# Nanobody designs against a DUF2147 domain-containing protein

The target is a DUF2147 domain-containing protein from Alphaproteobacteria.

Target sequence: MGRVSKGIAFAVLAIGVATPAVAGDPTGNYQRKNGDKVHVWVAEDKLYCRITEGKKKDFEMCHGMSPQGEAWFGKKMKHPGMPGFMTFNGTVTHDAKSIKIKGCAMGKSMCDSEVWTKLD

Starting nanobody, numbered sequentially along the chain: QVQLVETGGGLVQPGGSLRLSCTASGFTFSKHVMTWYRQAPGKQRELVAVINGAGSATNYTDSVRGRFTISRDNTKNMVYLQMNSLKPEDTAVYYCNVLFGESWGQGTQVTVSS

Modelled complex:
């Protein structure tokens, strides 16, 4: 499997090898089920996300999440539906059409998720 | 649209019991963690109890552990809070919600007073 990160020399081209999924760049604009719009971006290998349209415009849900295998992970994240002092541990996964955010509160078995649909 | 209707509150003496009910609609109920929150006068809303989608795991804040029991009926889209050994400190408006819910019902008042 290739381990090319940046500007590295190439090997002889081979066709037809499926590569494992890795933490990709989910940068883009997404829509939450409630109609909010969220911008997601990656800077310095950290993932960020912020509500750009909706009642809680500028609310930052993802603040410097770290890559972890095929996903992104963050501690002490906040959600616009939770009381202001409450936080959760969050995991972001994605495919070509969506982002799934999974969060757990009051224990590892108390987890829920929401899915954002990519707009472009 | 998410709708949550809390019922079952009332006035009860210390040591008494109440059973709260919450009817939920507008989402796939069985797939979500459900919560009970409460808000006492002059205090911030606090999380009281949680139950996972399947109803197989629960957790509680320390002040109610052993006295309150959260349960759910996924065939009726209902979540319950059985409250035993009630204390004046349990006086609050009680709300149910999904864990990350942004829509709130009106809540149900529980008053524990002699």
């Amino acid at each position: 499997m290739g381990r090319v990160s940046k500007g590295i020399a190439f090997a002889v081209l081979a066709i037809g090898v499926a590569t494992p999924a890795v933490a990709g760049d989910p940068t883009g604009n997404y829509q939450r089920k409630n109609g909010d719009k969220v911008h997601v971006w990656v800077a310095e290998d950290k993932l960020y996300c912020r509500i750009t349209e909706g009642k809680k415009k500028d609310f930052e849900m993802c603040h410097g999440m770290s890559p972890q295998g095929e996903a992104w992970f963050g501690k002490k994240m906040k959600h616009p539906g939770m009381p202001g002092f409450m936080t959760f541990n969050g995991t972001v996964t994605h495919d070509a059409k969506s982002i799934k955010i999974k969060g757990c509160a009051m224990g590892k078995s108390m987890c829920d998720s929401e899915v954002w649909t990519k707009l472009d | 649209q998410v709708q949550l209707v809390e019922t079952g509150g009332g006035l009860v003496q210390p040591g008494g019991s109440l059973r709260l009910s919450c009817t939920a609609s507008g989402f796939t109920f069985s797939k979500h963690v459900m919560t009970w929150y409460r808000q006492a006068p002059g205090k911030q809303r606090e999380l009281v109890a949680v139950i996972n989608g399947a109803g197989s795991a629960t957790n509680y804040t320390d002040s109610v552990r052993g006295r309150f029991t959260i349960s759910r009926d996924n065939t009726k889209n209902m979540v319950y809070l059985q409250m035993n050994s009630l204390k004046p400190e349990d006086t609050a408006v009680y709300y149910c919600n999904v864990l990350f819910g942004e829509s709130w019902g009106q809540g149900t008042q529980v008053t524990v007073s002699s």

Every structure and outcome here reflects a computer model's reading of the interface, and none comes from an experiment.

## The CDR2 and CDR3 loops

The first design mutates the nanobody with N52G and G101R, a pair predicted to be severely damaging. In the start, N52 in CDR2 only grazes target S109 and M110, and G101 in CDR3 grazes target G81. The mutant cannot be placed reliably on the target. Such light contacts do not explain this, though adding or removing glycine can change a loop's shape. The start remains the current lead.

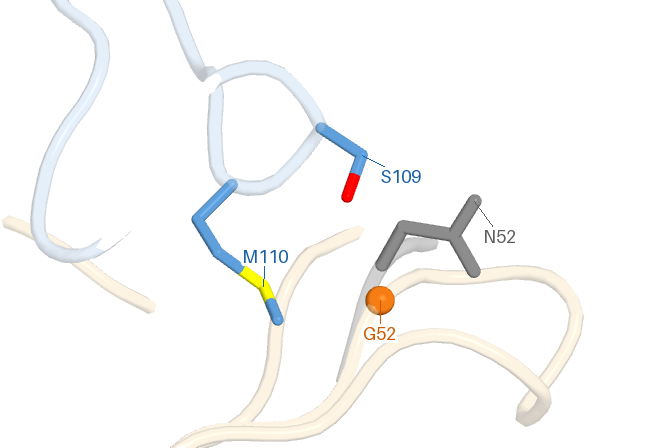
N52G beside target S109 and M110, with the old side chain gray, the new one orange and target residues blue. The close-ups each come from a single predicted structure, whose polar contacts are dashed; the description keeps to bonds found in a majority of the models.

With I51Y and F100V, the design is far inferior by the score and has no dependable binding position. I51 in CDR2 merely brushes target M110, but F100 in CDR3 nestles against target H79, M82, F88, G103 and D112. Valine is probably too short to replace that ring, although the tyrosine may also contribute.

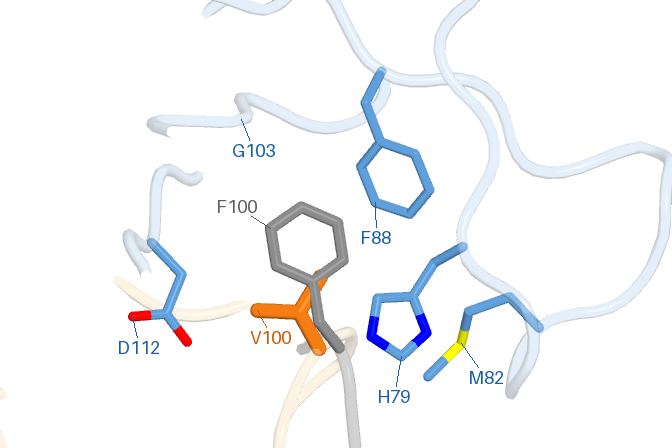
F100V with target H79, M82, F88, G103 and D112.

N52M with E102I is also predicted to be very damaging, leaving the complex uncertain. Both mutations make polar positions hydrophobic. E102 in CDR3 forms a salt bridge with target R32 and rests against target H79, P80 and G81, though it also lies near the like-charged target D36. Isoleucine cannot form that bridge, but its effect cannot be separated from the methionine's.

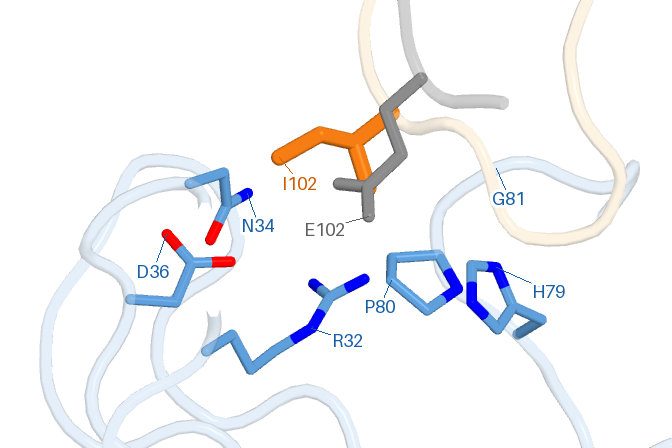
E102I with target R32, N34, D36, H79, P80 and G81.

Combining F100Q and E102M gives a far inferior score, again without a trustworthy complex. Glutamine puts a polar amide where the ring meets the greasy target M82 and F88, while methionine removes the charge that pairs with target R32.

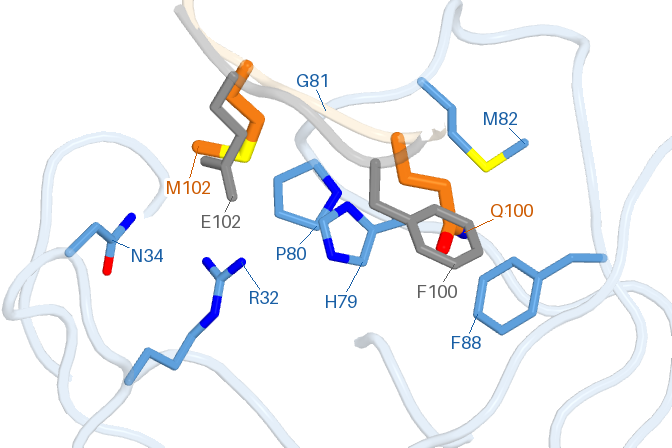
F100Q and E102M, laid onto the earlier pose, with target R32, H79, M82 and F88.

The triple mutation N52L, L99Y and G101L is predicted to be heavily damaging. In the current lead, L99 in CDR3 lies against target A105 and D112, while the other two positions make only glancing contact. The mutant finds no convincing placement, perhaps because the extra bulk crowds the loops.

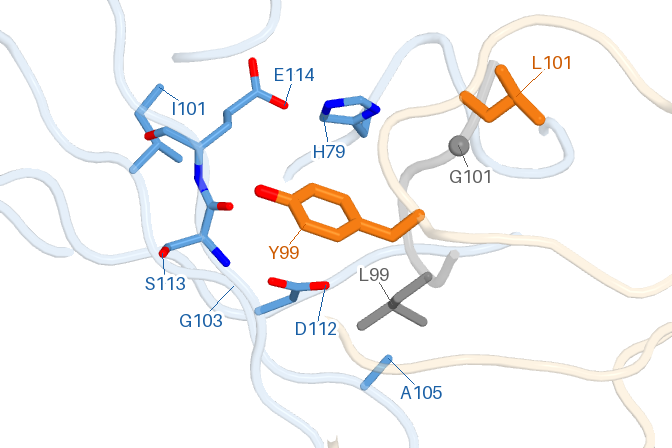
L99Y and G101L, laid onto the earlier pose, near target H79, G103, A105 and D112.

A57K plus F100I is plainly inferior by the score. Position 57 in CDR2 skims target S109 and M110 as either residue. I100 keeps target H79 and D112 but loses target M82, F88 and G103, suggesting that a hydrophobic side chain here also needs the ring's reach. A new hydrogen bond from E102 to target N34 evidently does not compensate.

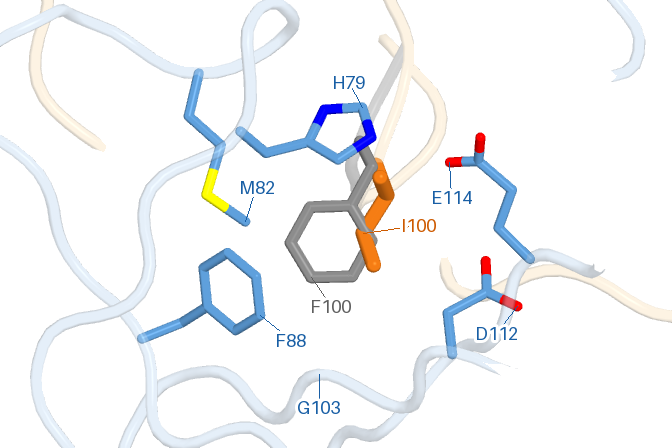
F100I with target H79, M82, F88, G103 and D112.

K31Y, V50I and E102M together are predicted to be tolerated, about level with the current lead, and are not adopted. Position 31 in CDR1 stays at the fringe of target D112, and I50 in CDR2 keeps valine's contacts with target M106 and M110. M102 gives up the salt bridge and its other contacts, resting on target N34 instead. Elsewhere, V33 loses target C111, and N59 loses its hydrogen bond to the target M106 backbone.

The salt bridge therefore looks dispensable in this setting, which points to F100Q as the likelier problem in the earlier pairing with E102M.

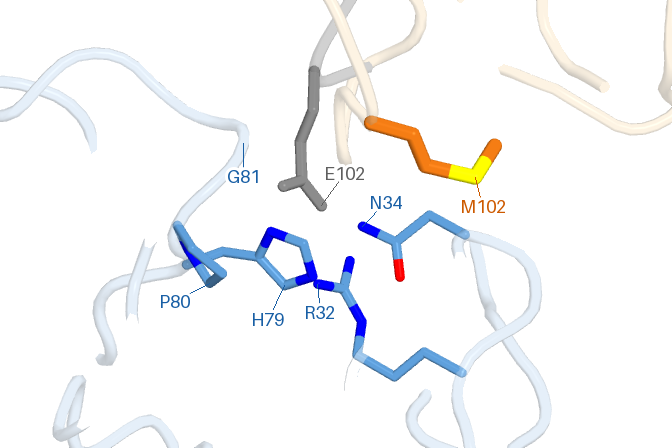
E102M with target R32, N34, H79, P80 and G81.

## The target segment from S109 to D112

The CDR1 pair H32Y and V33Y is predicted to be severely damaging. H32 hydrogen bonds to target D112, while V33 lies along target M110, C111 and D112 and makes a backbone hydrogen bond to that aspartate. With two tyrosines the model settles on no reliable arrangement, possibly because this close fit leaves too little room.

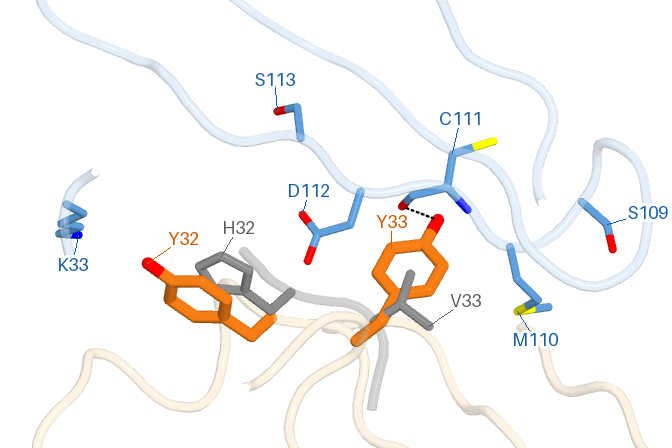
V33Y and H32Y with target S109, M110, C111, D112 and S113.

By the score, A57E with G101S is inferior. E57 turns a marginal contact into a hydrogen bond with target S109, and S101 grazes target G81 just as glycine does. However, V33 loses its backbone hydrogen bond to target D112. A gain at the edge may be worth less than a loss at the centre.

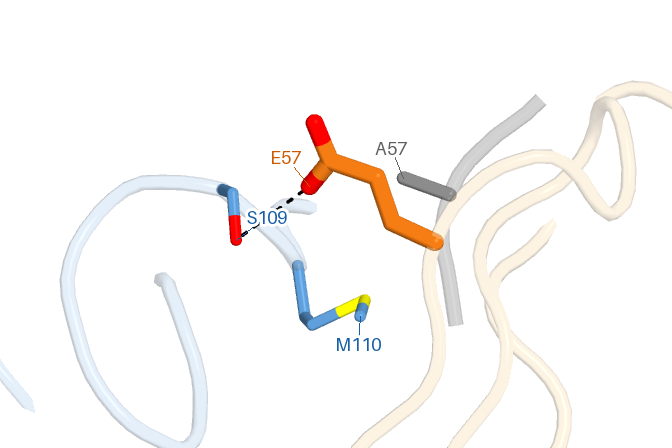
A57E with target S109 and M110.

The design carrying V33P and N52D is superior by the score and becomes the current lead. P33 keeps target M110 and C111 but gives up target D112, as expected for a residue with no backbone NH to donate. D52 sits more firmly against target S109 than asparagine does.

H32 loses some contact with target D112, but CDR3 gains: L99 reaches target M82, and F100 adds target S113 and a backbone hydrogen bond to target D112. The pair may seat CDR3 better, though neither mutation can be credited alone. Both are carried forward.

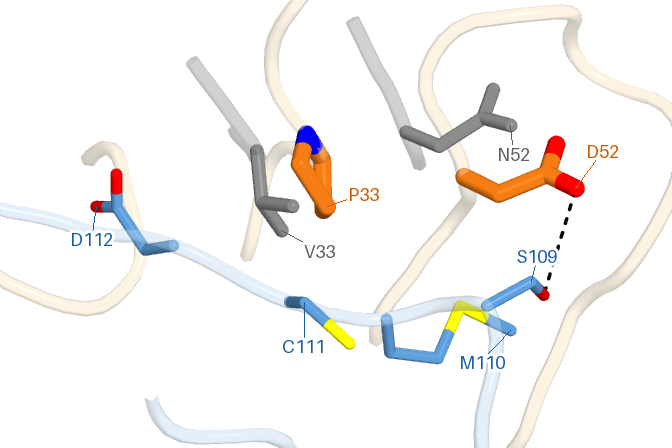
V33P and N52D with target S109, M110, C111 and D112.

P33V, S56D and G101S are predicted to be strongly damaging to this lead. The restored valine only skims target M110, C111 and D112. Position 56 in CDR2 has no lasting target contact before or after, and S101 brushes target G81 and M82. E102 gains a hydrogen bond to target N34, but the recent gains at L99 and F100 disappear, which may explain the drop.

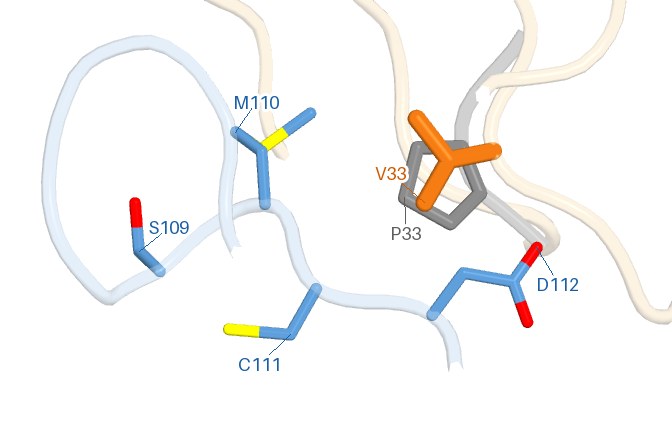
P33V with target S109, M110, C111 and D112.

Introducing D52W, F100D and G101F makes the design far inferior by the score, with no credible placement. Large rings replace the small D52, next to target S109, and the flexible G101. Meanwhile, aspartate puts a negative charge where F100 meets hydrophobic side chains and the acidic target D112. Any of these could be disruptive.

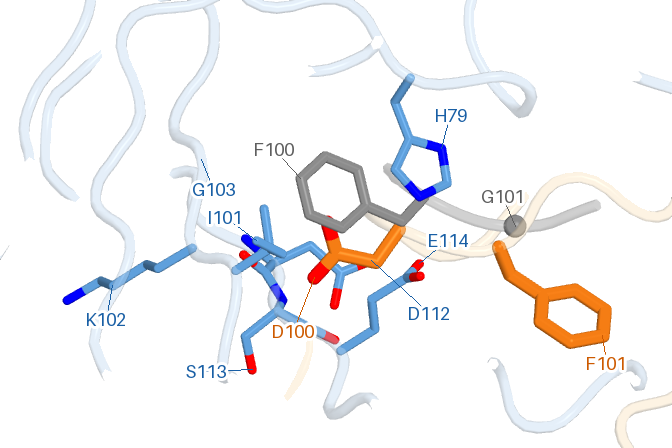
F100D and G101F, laid onto the earlier pose, near target H79, G103, D112 and E114.

P33V and G101S, this time without S56D, are again predicted to be very damaging. V33 holds target M110 and C111 and recovers its backbone hydrogen bond to target D112, while S101 stays peripheral. H32 regains its closer contact with target D112, and E102 bonds to target N34 but leaves target H79. L99 loses target M82, and F100 loses its backbone hydrogen bond.

Target D112 seems to bond with either position 33 or position 100, and the latter accompanies the better score. Because G101S appears in both reversions, the proline's own share remains uncertain.

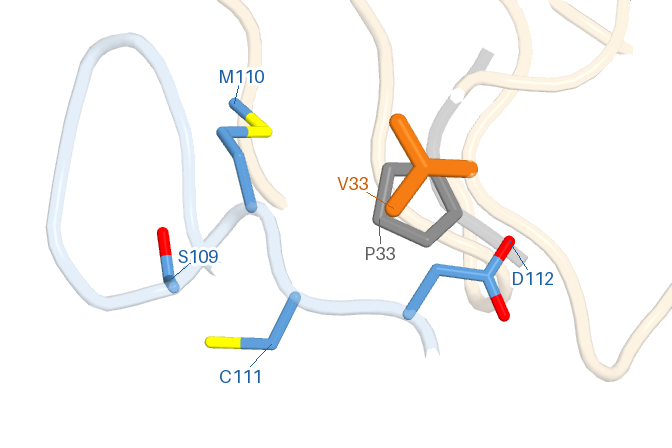
P33V beside target S109, M110, C111 and D112.

## Around target M82, M106 and M110

I51V with F100I scores as far inferior. Position 51 still just brushes target M110. I100 retains only target H79 and D112, losing the ring's other contacts and the backbone hydrogen bond, while E102 again picks up target N34. The repeated pattern suggests that isoleucine underfills this site.

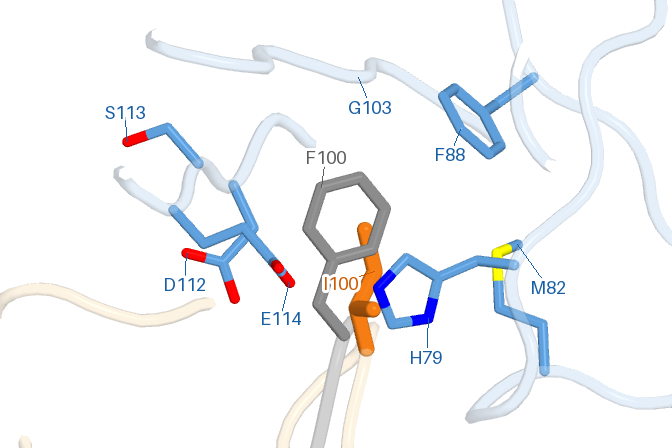
F100I with target H79, M82, F88, G103, D112 and S113.

The prediction for N59M with L99W is strongly damaging. M59 in CDR2 still touches target M106 but lacks the amide that hydrogen bonds to its backbone. W99 keeps target A105 and D112, including a backbone hydrogen bond to the latter, but trades target M82 and C104 for target M110. P33 shifts from target M110 to target D112, and V50 loses target M106. The large indole may be displacing its neighbours.

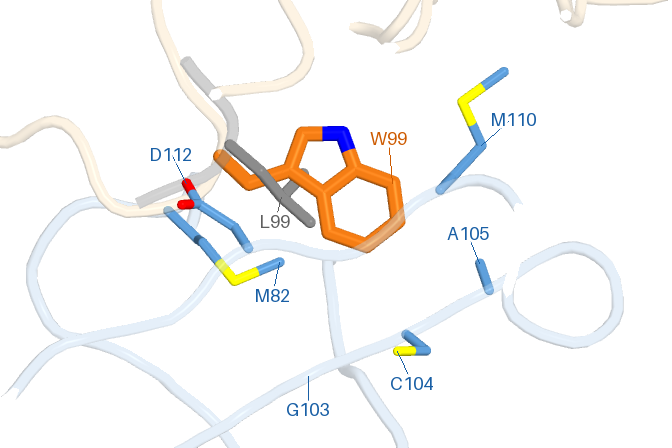
L99W with target M82, C104, A105, M110 and D112.

D52L, N59R and F100A yield a far inferior design by the score, and its position on the target is unresolved. Alanine removes the ring that meets target M82 and F88, leucine removes the charge beside target S109, and arginine replaces the short amide bonded to target M106. Their separate costs are unknown.

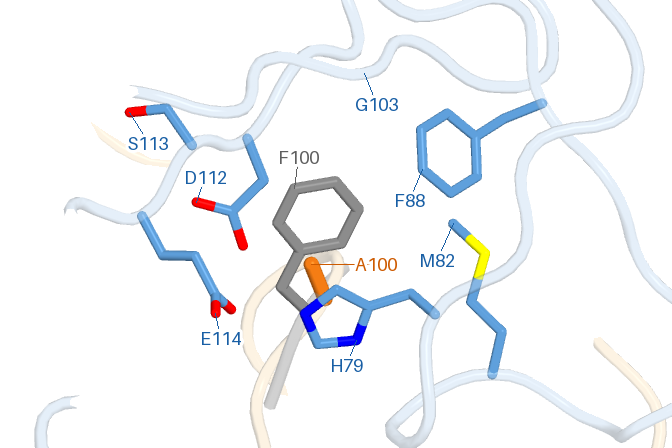
F100A, laid onto the earlier pose, with target H79, M82, F88, G103 and D112.

Pairing D52W with F100I is predicted to be severely damaging, and no dependable complex emerges. The other F100I designs lose contacts but can still be placed, so tryptophan beside target S109 probably adds a problem of its own.

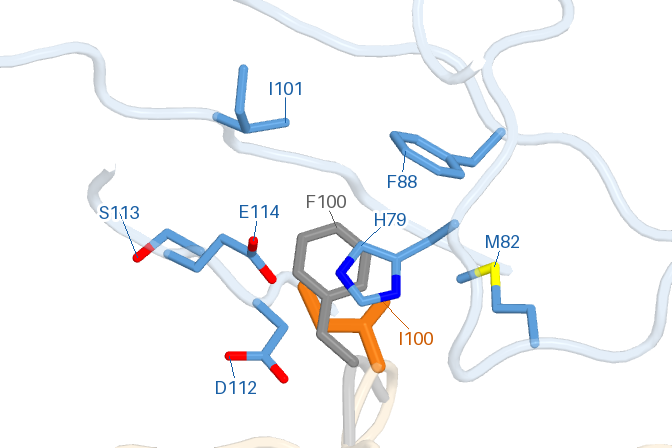
F100I, laid onto the earlier pose, with target H79, M82, F88 and D112.

I51F, T58W and V98Y are predicted to be advantageous, and all three join the current lead. Positions 51 and 58 in CDR2 only graze target M110, and position 98 in CDR3 only grazes target D112, both before and after. The added contacts are elsewhere, as H32 and P33 both settle against target D112. The rings may adjust how the loops sit, but their own contacts do not explain the gain.

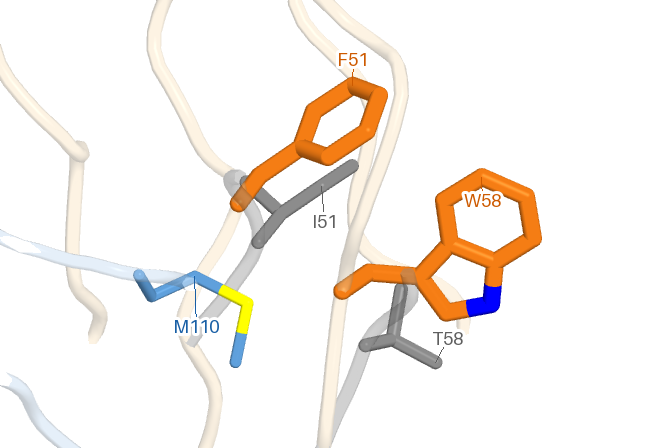
I51F and T58W near target M110.

## The whole interface

This design is the best overall. It carries V33P, I51F, N52D, T58W and V98Y, is superior to the start by the score, and has a confidently predicted interface.

Final sequence: QVQLVETGGGLVQPGGSLRLSCTASGFTFSKHPMTWYRQAPGKQRELVAVFDGAGSAWNYTDSVRGRFTISRDNTKNMVYLQMNSLKPEDTAVYYCNYLFGESWGQGTQVTVSS

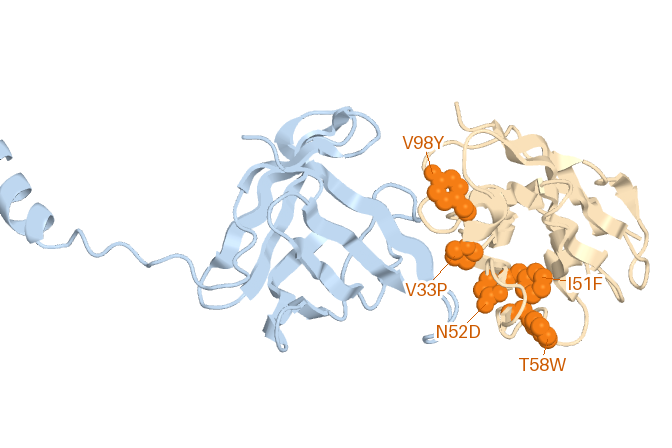
The final complex, with the target pale blue, the nanobody pale orange and side chains that differ from the start as orange spheres.

The predictions favor an interface built around target D112 and the hydrophobic surface beside it. In CDR3, they favor phenylalanine at 100, spanning target H79, M82, F88 and G103, with its backbone bonded to target D112. Beside it, they favor a moderately sized leucine at 99 and glycine at 101. E102 pairs with target R32, but lies near the acidic target D36 and E114 and appears replaceable by methionine in at least one setting.

In CDR1, the preferred combination is H32, hydrogen bonded to target D112, and a compact P33 along target M110 to D112. In CDR2, the predictions favor a small polar residue at 52, an aliphatic one at 50 against target M106 and M110, and asparagine at 59 to bond with the target M106 backbone. Framework residues Y37, Q44 and L47 cover target P83, F85 and M106, respectively.

Because the mutations come in groups, these preferences are inferences. The predictions argue against losing the ring at 100, replacing G101, putting glycine or large hydrophobic residues at 52, or adding large rings at 32, 33 and 99. They favor aromatic bulk instead as a set at 51, 58 and 98, away from the closest contacts with the target.